Mutating a nanobody against Cas2

The target was the CRISPR-associated endoribonuclease Cas2: MFVIVTYDIVEARSLNRIRRILRKYLTWTQNSVFEGNITEGKLHKCISEIENIIDNSEDSIYVYEIKNPNSIKKKCYGIDKYSDEMFI

The starting nanobody, numbered sequentially along its chain, was: EVQLQASGGGLVQAGGSLRLSCAASRSISGALLAGWYRQAPGKQRELVASITKRGSADYPDSVKGRFAISRDNAENTVYLQMNSLKPEDTAVYYCNTFYSGGRDFWGQGTQVTVSS

Here is the predicted structure of the unmutated complex.
């Protein structure tokens, strides 16, 4: 399935840890956005790691699960920060 | 270094029930996620049940309402109750425990065969 993960993490140490976890599973596309194809099992593992870190009183994360990626059209305006090539 | 032993598989008629057990060699109380997967011949391994450290369970639509996962941290065991079994449920079933830092541990499979 295709997923989009967005987050708002208050504490900087937690933010860095969550980004490190998300980079193992997904592609970093915007400042607080990761996306990509993932199996259900790997998504559950990814979320279980993040839940172990977040502070439920001040942090938030949204996971958008897209069953049919063809139902979504992605348009880029401005610079495309993500491509098949790695950014530095 | 967690060793997992899956058991409870076998031959059962359609509509029947089985309970799978996954015994761990060490405490599973620290596992962020425990799960059951299955693999039928010529198919990819697929998740059929997961349960978080806090006890929240999740299932794919193909087994939802028929399968129930539980974990007993005191006995270091993960269970899968399978009800209303169908021939399509025939597969090798594997248990998995998952820990912080991306550490995965897998059991040996147990064969489940559902006859029509």
């Amino acid at each position: 399935m295709f997923v989009i993960v967005t987050y708002d993490i208050v504490e900087a140490r937690s933010l860095n840890r969550i980004r490190r976890i998300l980079r193992k599973y997904l592609t970093w596309t915007q400042n607080s956005v990761f996306e990509g194809n993932i199996t259900e099992g790997k998504l559950h593992k990814c979320i279980s790691e993040i839940e172990n870190i977040i502070d439920n009183s001040e942090d938030s994360i949204y996971v958008y699960e897209i069953k049919n990626p063809n139902s979504i059209k992605k348009k880029c305006y401005g610079i495309d920060k993500y491509s098949d090539e790695m950014f530095i | 270094e967690v060793q997992l032993q899956a058991s409870g598989g076998g031959l059962v008629q359609a509509g029947g029930s089985l309970r799978l057990s996954c015994a761990a060699s060490r405490s599973i109380s620290g596992a962020l996620l425990a799960g059951w997967y299955r693999q039928a011949p010529g198919k990819q391994r697929e998740l059929v049940a997961s349960i978080t450290k806090r006890g929240s369970a999740d299932y794919p639509d193909s087994v939802k309402g028929r399968f129930a996962i539980s974990r007993d941290n005191a006995e270091n065991t993960v269970y899968l109750q399978m009800n209303s079994l169908k021939p399509e449920d025939t597969a090798v079933y594997y248990c998995n425990t998952f820990y912080s830092g991306g550490r995965d541990f897998w059991g040996q499979g147990t064969q489940v065969t559902v006859s029509s």

Every structure and outcome here comes from prediction, and no affinity was measured.

1. We began with L33F in CDR1, where leucine lay against the target's H44 and K45. The mutation seemed to hurt predicted binding badly. The model could no longer place the nanobody reliably, so no contacts were available to explain the loss.

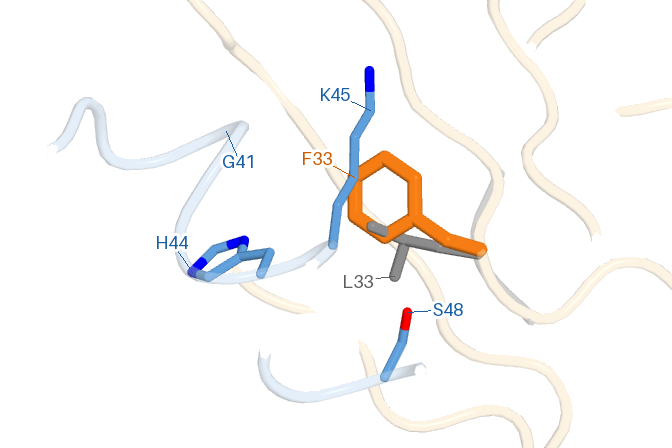
L33F is overlaid on the earlier pose near G41, H44, K45 and S48, with the old side chain gray, the new one orange and target residues blue. Dashes in these pictures mark polar contacts in a single prediction; a bond that most other predictions lack is treated as absent in the text.

2. Next came Y59M/F98E/G102K/D104E. Y59 grazed the target's E40. In CDR3, F98 rested on the target's K45 and E49, G102 brushed K24 and E49, and D104 formed a salt bridge with K45. The model said the set greatly weakened the interface, and the pose became uncertain. Trading a ring for a negative charge beside the target's E49 might have been costly, but no mutation was isolated.

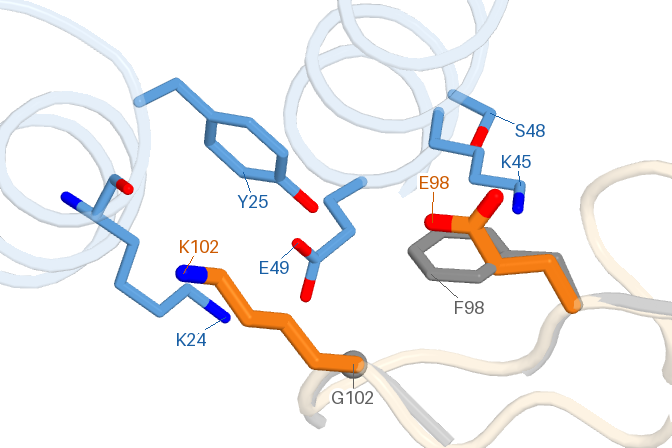
F98E and G102K are overlaid on the earlier pose near the target's K24, Y25, K45, S48 and E49.

3. L32V shortened a CDR1 side chain that touched the target's S48, E49 and N52. It was predicted to render the nanobody far less potent than the incumbent, still the starting design. No dependable pose emerged; perhaps valine lacked the reach to cover that stretch of helix.

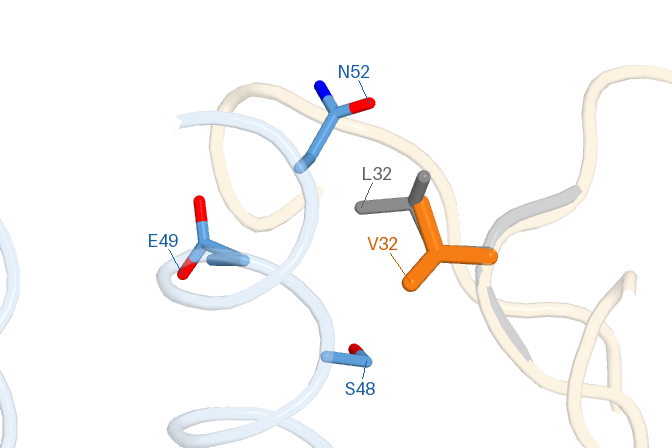
L32V is overlaid on the earlier pose near the target's S48, E49 and N52.

4. A57F enlarged a CDR2 residue with no consistent target contact. Predicted binding seemed to suffer greatly. The placement became unreliable, and the contacts offered no explanation.

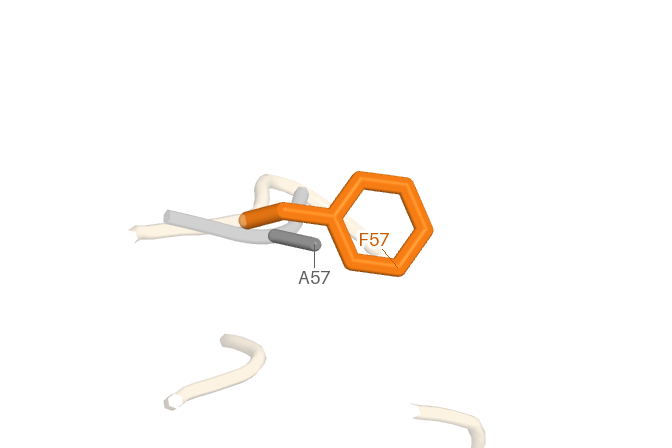
A57F is overlaid on the earlier pose, with no target residue close enough to draw.

5. D58H changed a CDR2 aspartate that touched and hydrogen-bonded to the target's H44, while sitting near the like-charged E40. The model said this strengthened the interface, and the variant became the incumbent. Histidine lay against both residues and hydrogen-bonded to E40. The likely benefit was turning a repulsion between two acids into a favorable polar contact.

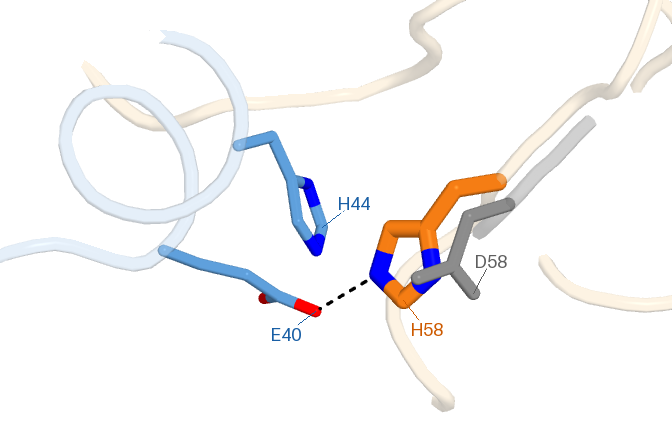
D58H is shown with the target's E40 and H44.

6. This step applied L33F to the new incumbent, where leucine contacted the target's H44, K45 and S48. The mutation was expected to make the nanobody more potent, and it was kept. The ring lay against H44 and K45. The nanobody's T52 gained contacts with the target's S48 and E51, including a hydrogen bond to E51, while its G101 lost a backbone bond to E49. Only D58H distinguished this variant from that of step 1, so the ring's benefit apparently depended on its background.

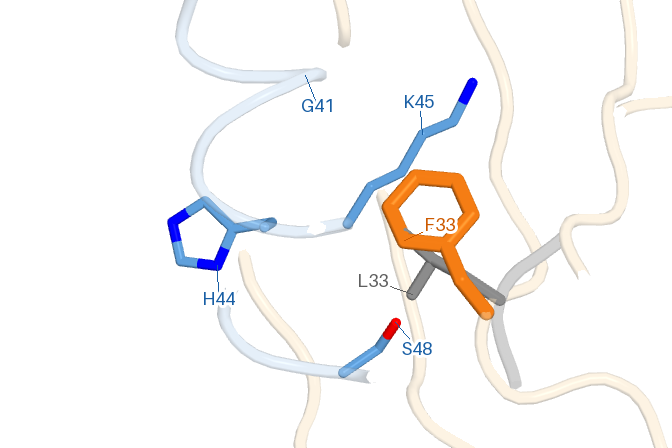
L33F is shown with the target's G41, H44, K45 and S48.

7. Then came L32S/K53R/R54G/F98L. L32 covered the target's S48, E49 and N52, K53 grazed N52, and F98 rested on K45 and E49. R54 lay against the target's E51 and hydrogen-bonded to its backbone and to N56. Together the mutations seemed very harmful to predicted binding. The pose was unresolved, plausibly because three contacting side chains shrank at once, though their individual effects remained unknown.

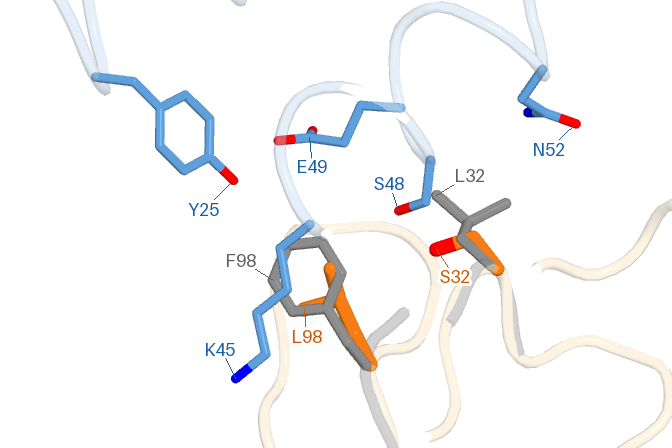
F98L and L32S are overlaid on the earlier pose near the target's Y25, K45, S48, E49 and N52.

8. R54K alone changed the CDR2 arginine that bonded to the target's E51 backbone and N56. The model said the interface remained about as strong, and the incumbent stayed. Lysine lost both hydrogen bonds but still touched E51. That suggested the bonds were dispensable when a long, positive side chain remained near the glutamate.

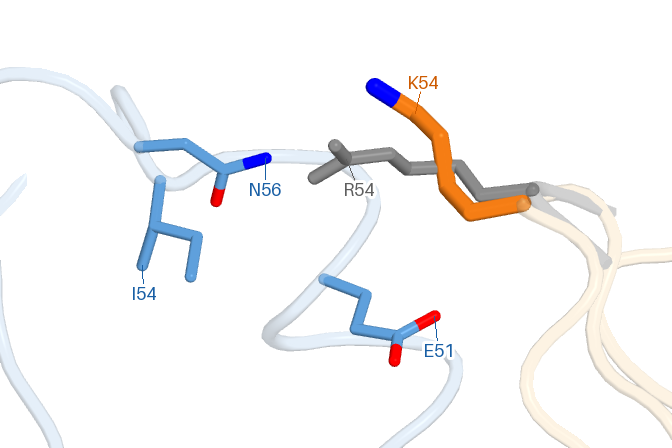
R54K is shown with the target's E51, I54 and N56.

9. R54Y replaced the same arginine, beside the target's E51 and N56, with an aromatic ring. This was predicted to leave the nanobody much less potent than the incumbent, with no trustworthy pose. Tyrosine lacked the charge and flexibility shared by arginine and lysine, and either might have mattered.

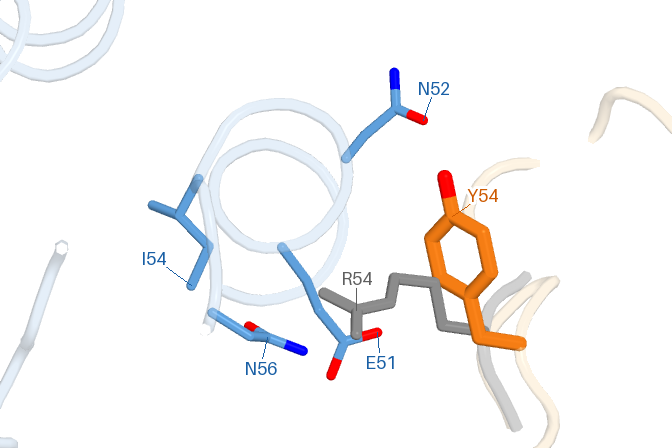
R54Y is overlaid on the earlier pose near the target's E51, N52, I54 and N56.

10. The next step combined I51M/R54K/A57F/G101A. Of the old residues, only R54 had steady target contacts, with E51 and N56. The combination seemed to help predicted binding, and all four mutations were carried forward. K54 touched the target's E51, M51 and F57 grazed H44, and A101 grazed E49. The nanobody's S50 and S56 gained hydrogen bonds to H44, and T52 gained contact with it. Meanwhile, its H58 lost a bond to H44, Y37 lost contact with G41, and T52 packed less against E51.

CDR2 might have settled more favorably around the target's H44, but no single mutation could be credited. Notice that A57F, predicted to be so damaging in step 4, was accommodated here.

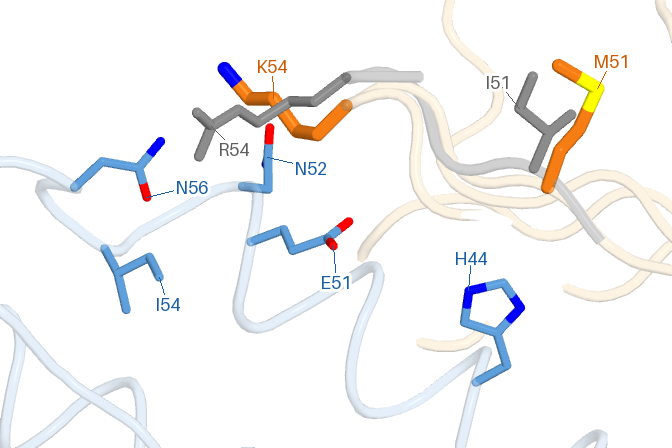
R54K and I51M are shown with the target's H44, E51, N52, I54 and N56.

11. F33Q put a polar amide in place of the ring lying against the target's H44 and K45. The model said this weakened the interface severely. Glutamine bonded to H44's backbone and touched S48, but lost K45. Although other contacts appeared, the nanobody's S50 and S56 lost their bonds to H44, and T52 lost contact with it. One new hydrogen bond apparently could not replace the ring.

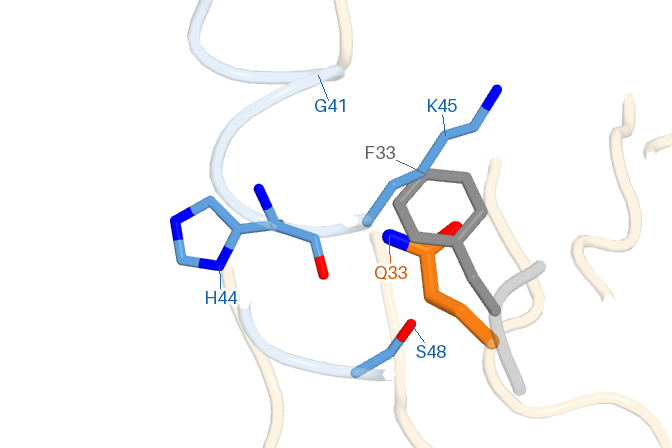
F33Q is shown with the target's G41, H44, K45 and S48.

12. F33M exchanged that same ring, against the target's H44 and K45, for a flexible hydrophobic chain. It was expected to render the nanobody far less potent than the incumbent. Methionine retained both contacts, but the nanobody's S56 lost its bond to H44. Hydrophobicity alone seemed insufficient; a flat, rigid surface probably fitted better.

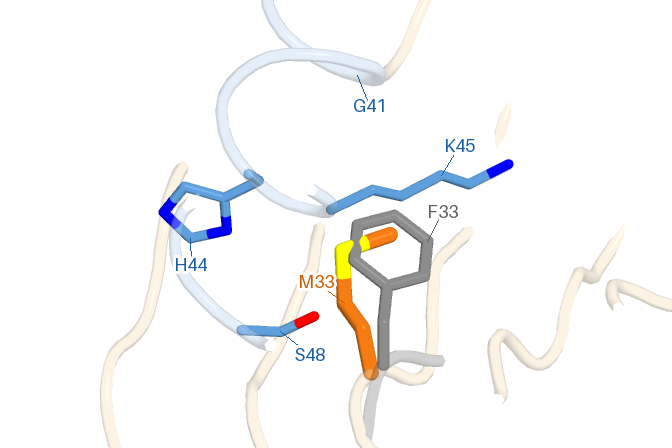
F33M is shown with the target's G41, H44, K45 and S48.

13. In F33L/M51I/K54R/H58M, the old F33 touched the target's H44 and K45, M51 grazed H44, K54 touched E51, and H58 touched H44 and bonded to E40. The set seemed to hurt predicted binding greatly. L33 reached the target's S48 as well, I51 still grazed H44, and R54 bonded to N56 and the backbones of E51 and I54. M58 lay against the target's E40, L43 and H44 without a hydrogen bond, and the nanobody's N96 lost its bond to K45. Those losses, and the missing ring, might have outweighed arginine's added bonds.

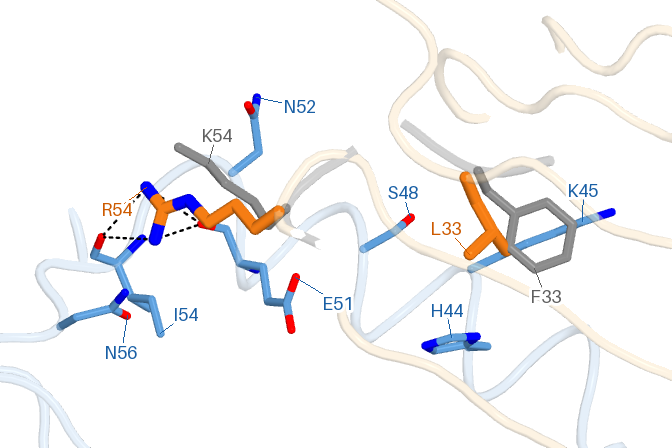
F33L and K54R are shown with the target's H44, K45, S48, E51, N52, I54 and N56.

14. S56E altered a CDR2 serine that hydrogen-bonded to the target's H44 and E51. The model said it weakened the interface. Glutamate bonded to H44 through its backbone, but pressed against the like-charged E51. Repulsion in place of a hydrogen bond was the likely cost, mirroring step 5.

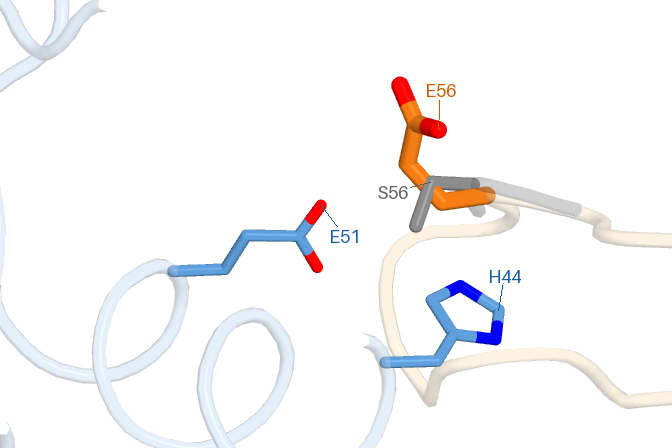
S56E is shown with the target's H44 and E51.

15. F33L alone restored leucine where the ring met the target's H44 and K45. It was predicted to make the nanobody less potent than the incumbent. Leucine touched both residues and S48, and the nanobody's H58 regained a bond to H44. However, its S50, T52 and S56 lost their interactions with H44, suggesting that the ring supported the surrounding CDR2 contacts.

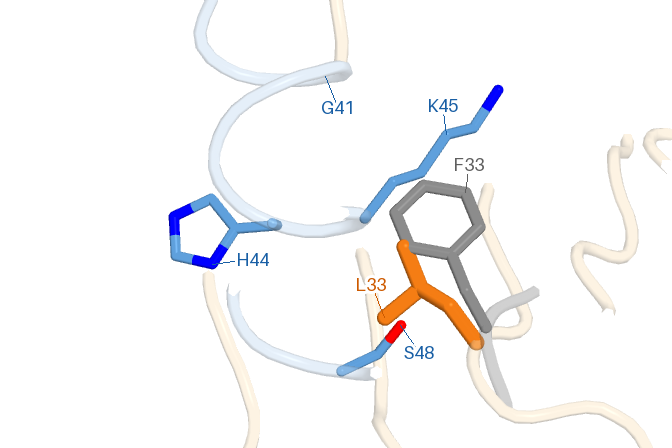
F33L is shown with the target's G41, H44, K45 and S48.

16. In F33L/S56L/H58M/G102D, the old F33 touched the target's H44 and K45, S56 bonded to H44 and E51, H58 bonded to E40, and G102 brushed K24. The combination seemed highly damaging to predicted binding. L33 touched the target's H44, K45 and S48, L56 merely grazed H44, I47 and E51, M58 kept only H44, and D102 made no steady contact. Lost hydrogen bonds probably compounded the loss of the ring, though their share was not isolated.

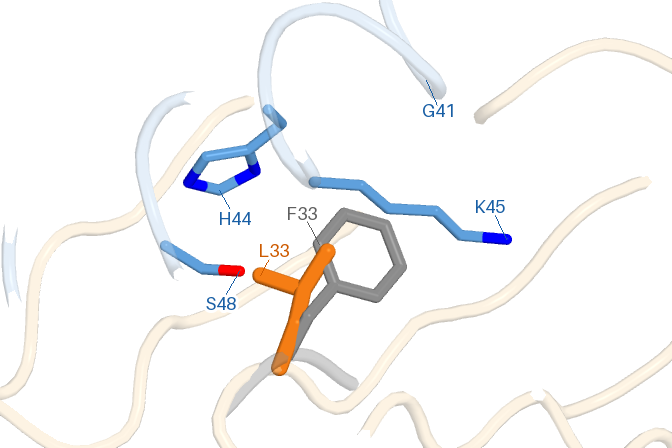
F33L is shown with the target's G41, H44, K45 and S48.

The best design came from step 10 and carried L33F/I51M/R54K/A57F/D58H/G101A. It had a confidently modelled interface and was predicted to bind far better than the start: EVQLQASGGGLVQAGGSLRLSCAASRSISGALFAGWYRQAPGKQRELVASMTKKGSFHYPDSVKGRFAISRDNAENTVYLQMNSLKPEDTAVYYCNTFYSAGRDFWGQGTQVTVSS

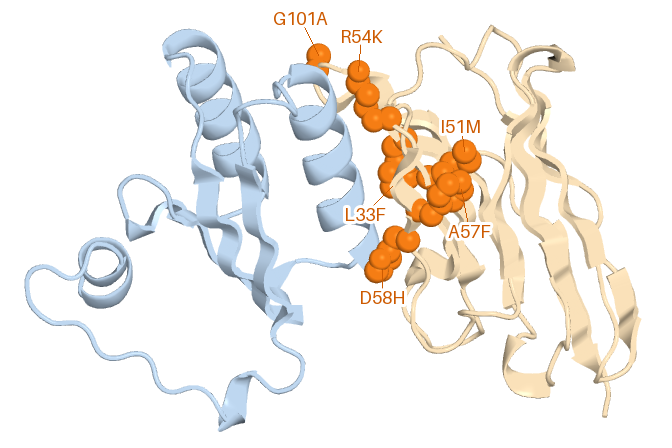
The final complex is shown with the target pale blue, the nanobody pale orange and the mutated side chains as orange spheres.

So what did this target want? The predictions favored covering its helix around H44 and K45 with phenylalanine at nanobody position 33, once H58 was present. They favored histidine at 58 facing the target's E40, and a long, positive side chain at 54 beside E51. Small hydroxyl residues at 50, 52 and 56 supplied hydrogen bonds to the target's H44 and E51. The nanobody's L32, L47 and F98 provided further packing, while N96 and D104 engaged the target's K45, although of these only L32 was tested alone.

The predictions argued against placing acids beside the target's E40 or E51, shortening the nanobody's L32, putting tyrosine at 54, or exchanging the established ring at 33 for leucine, methionine or glutamine. They also favored judging each mutation in context, since the same side chain could fare very differently as its neighbors changed.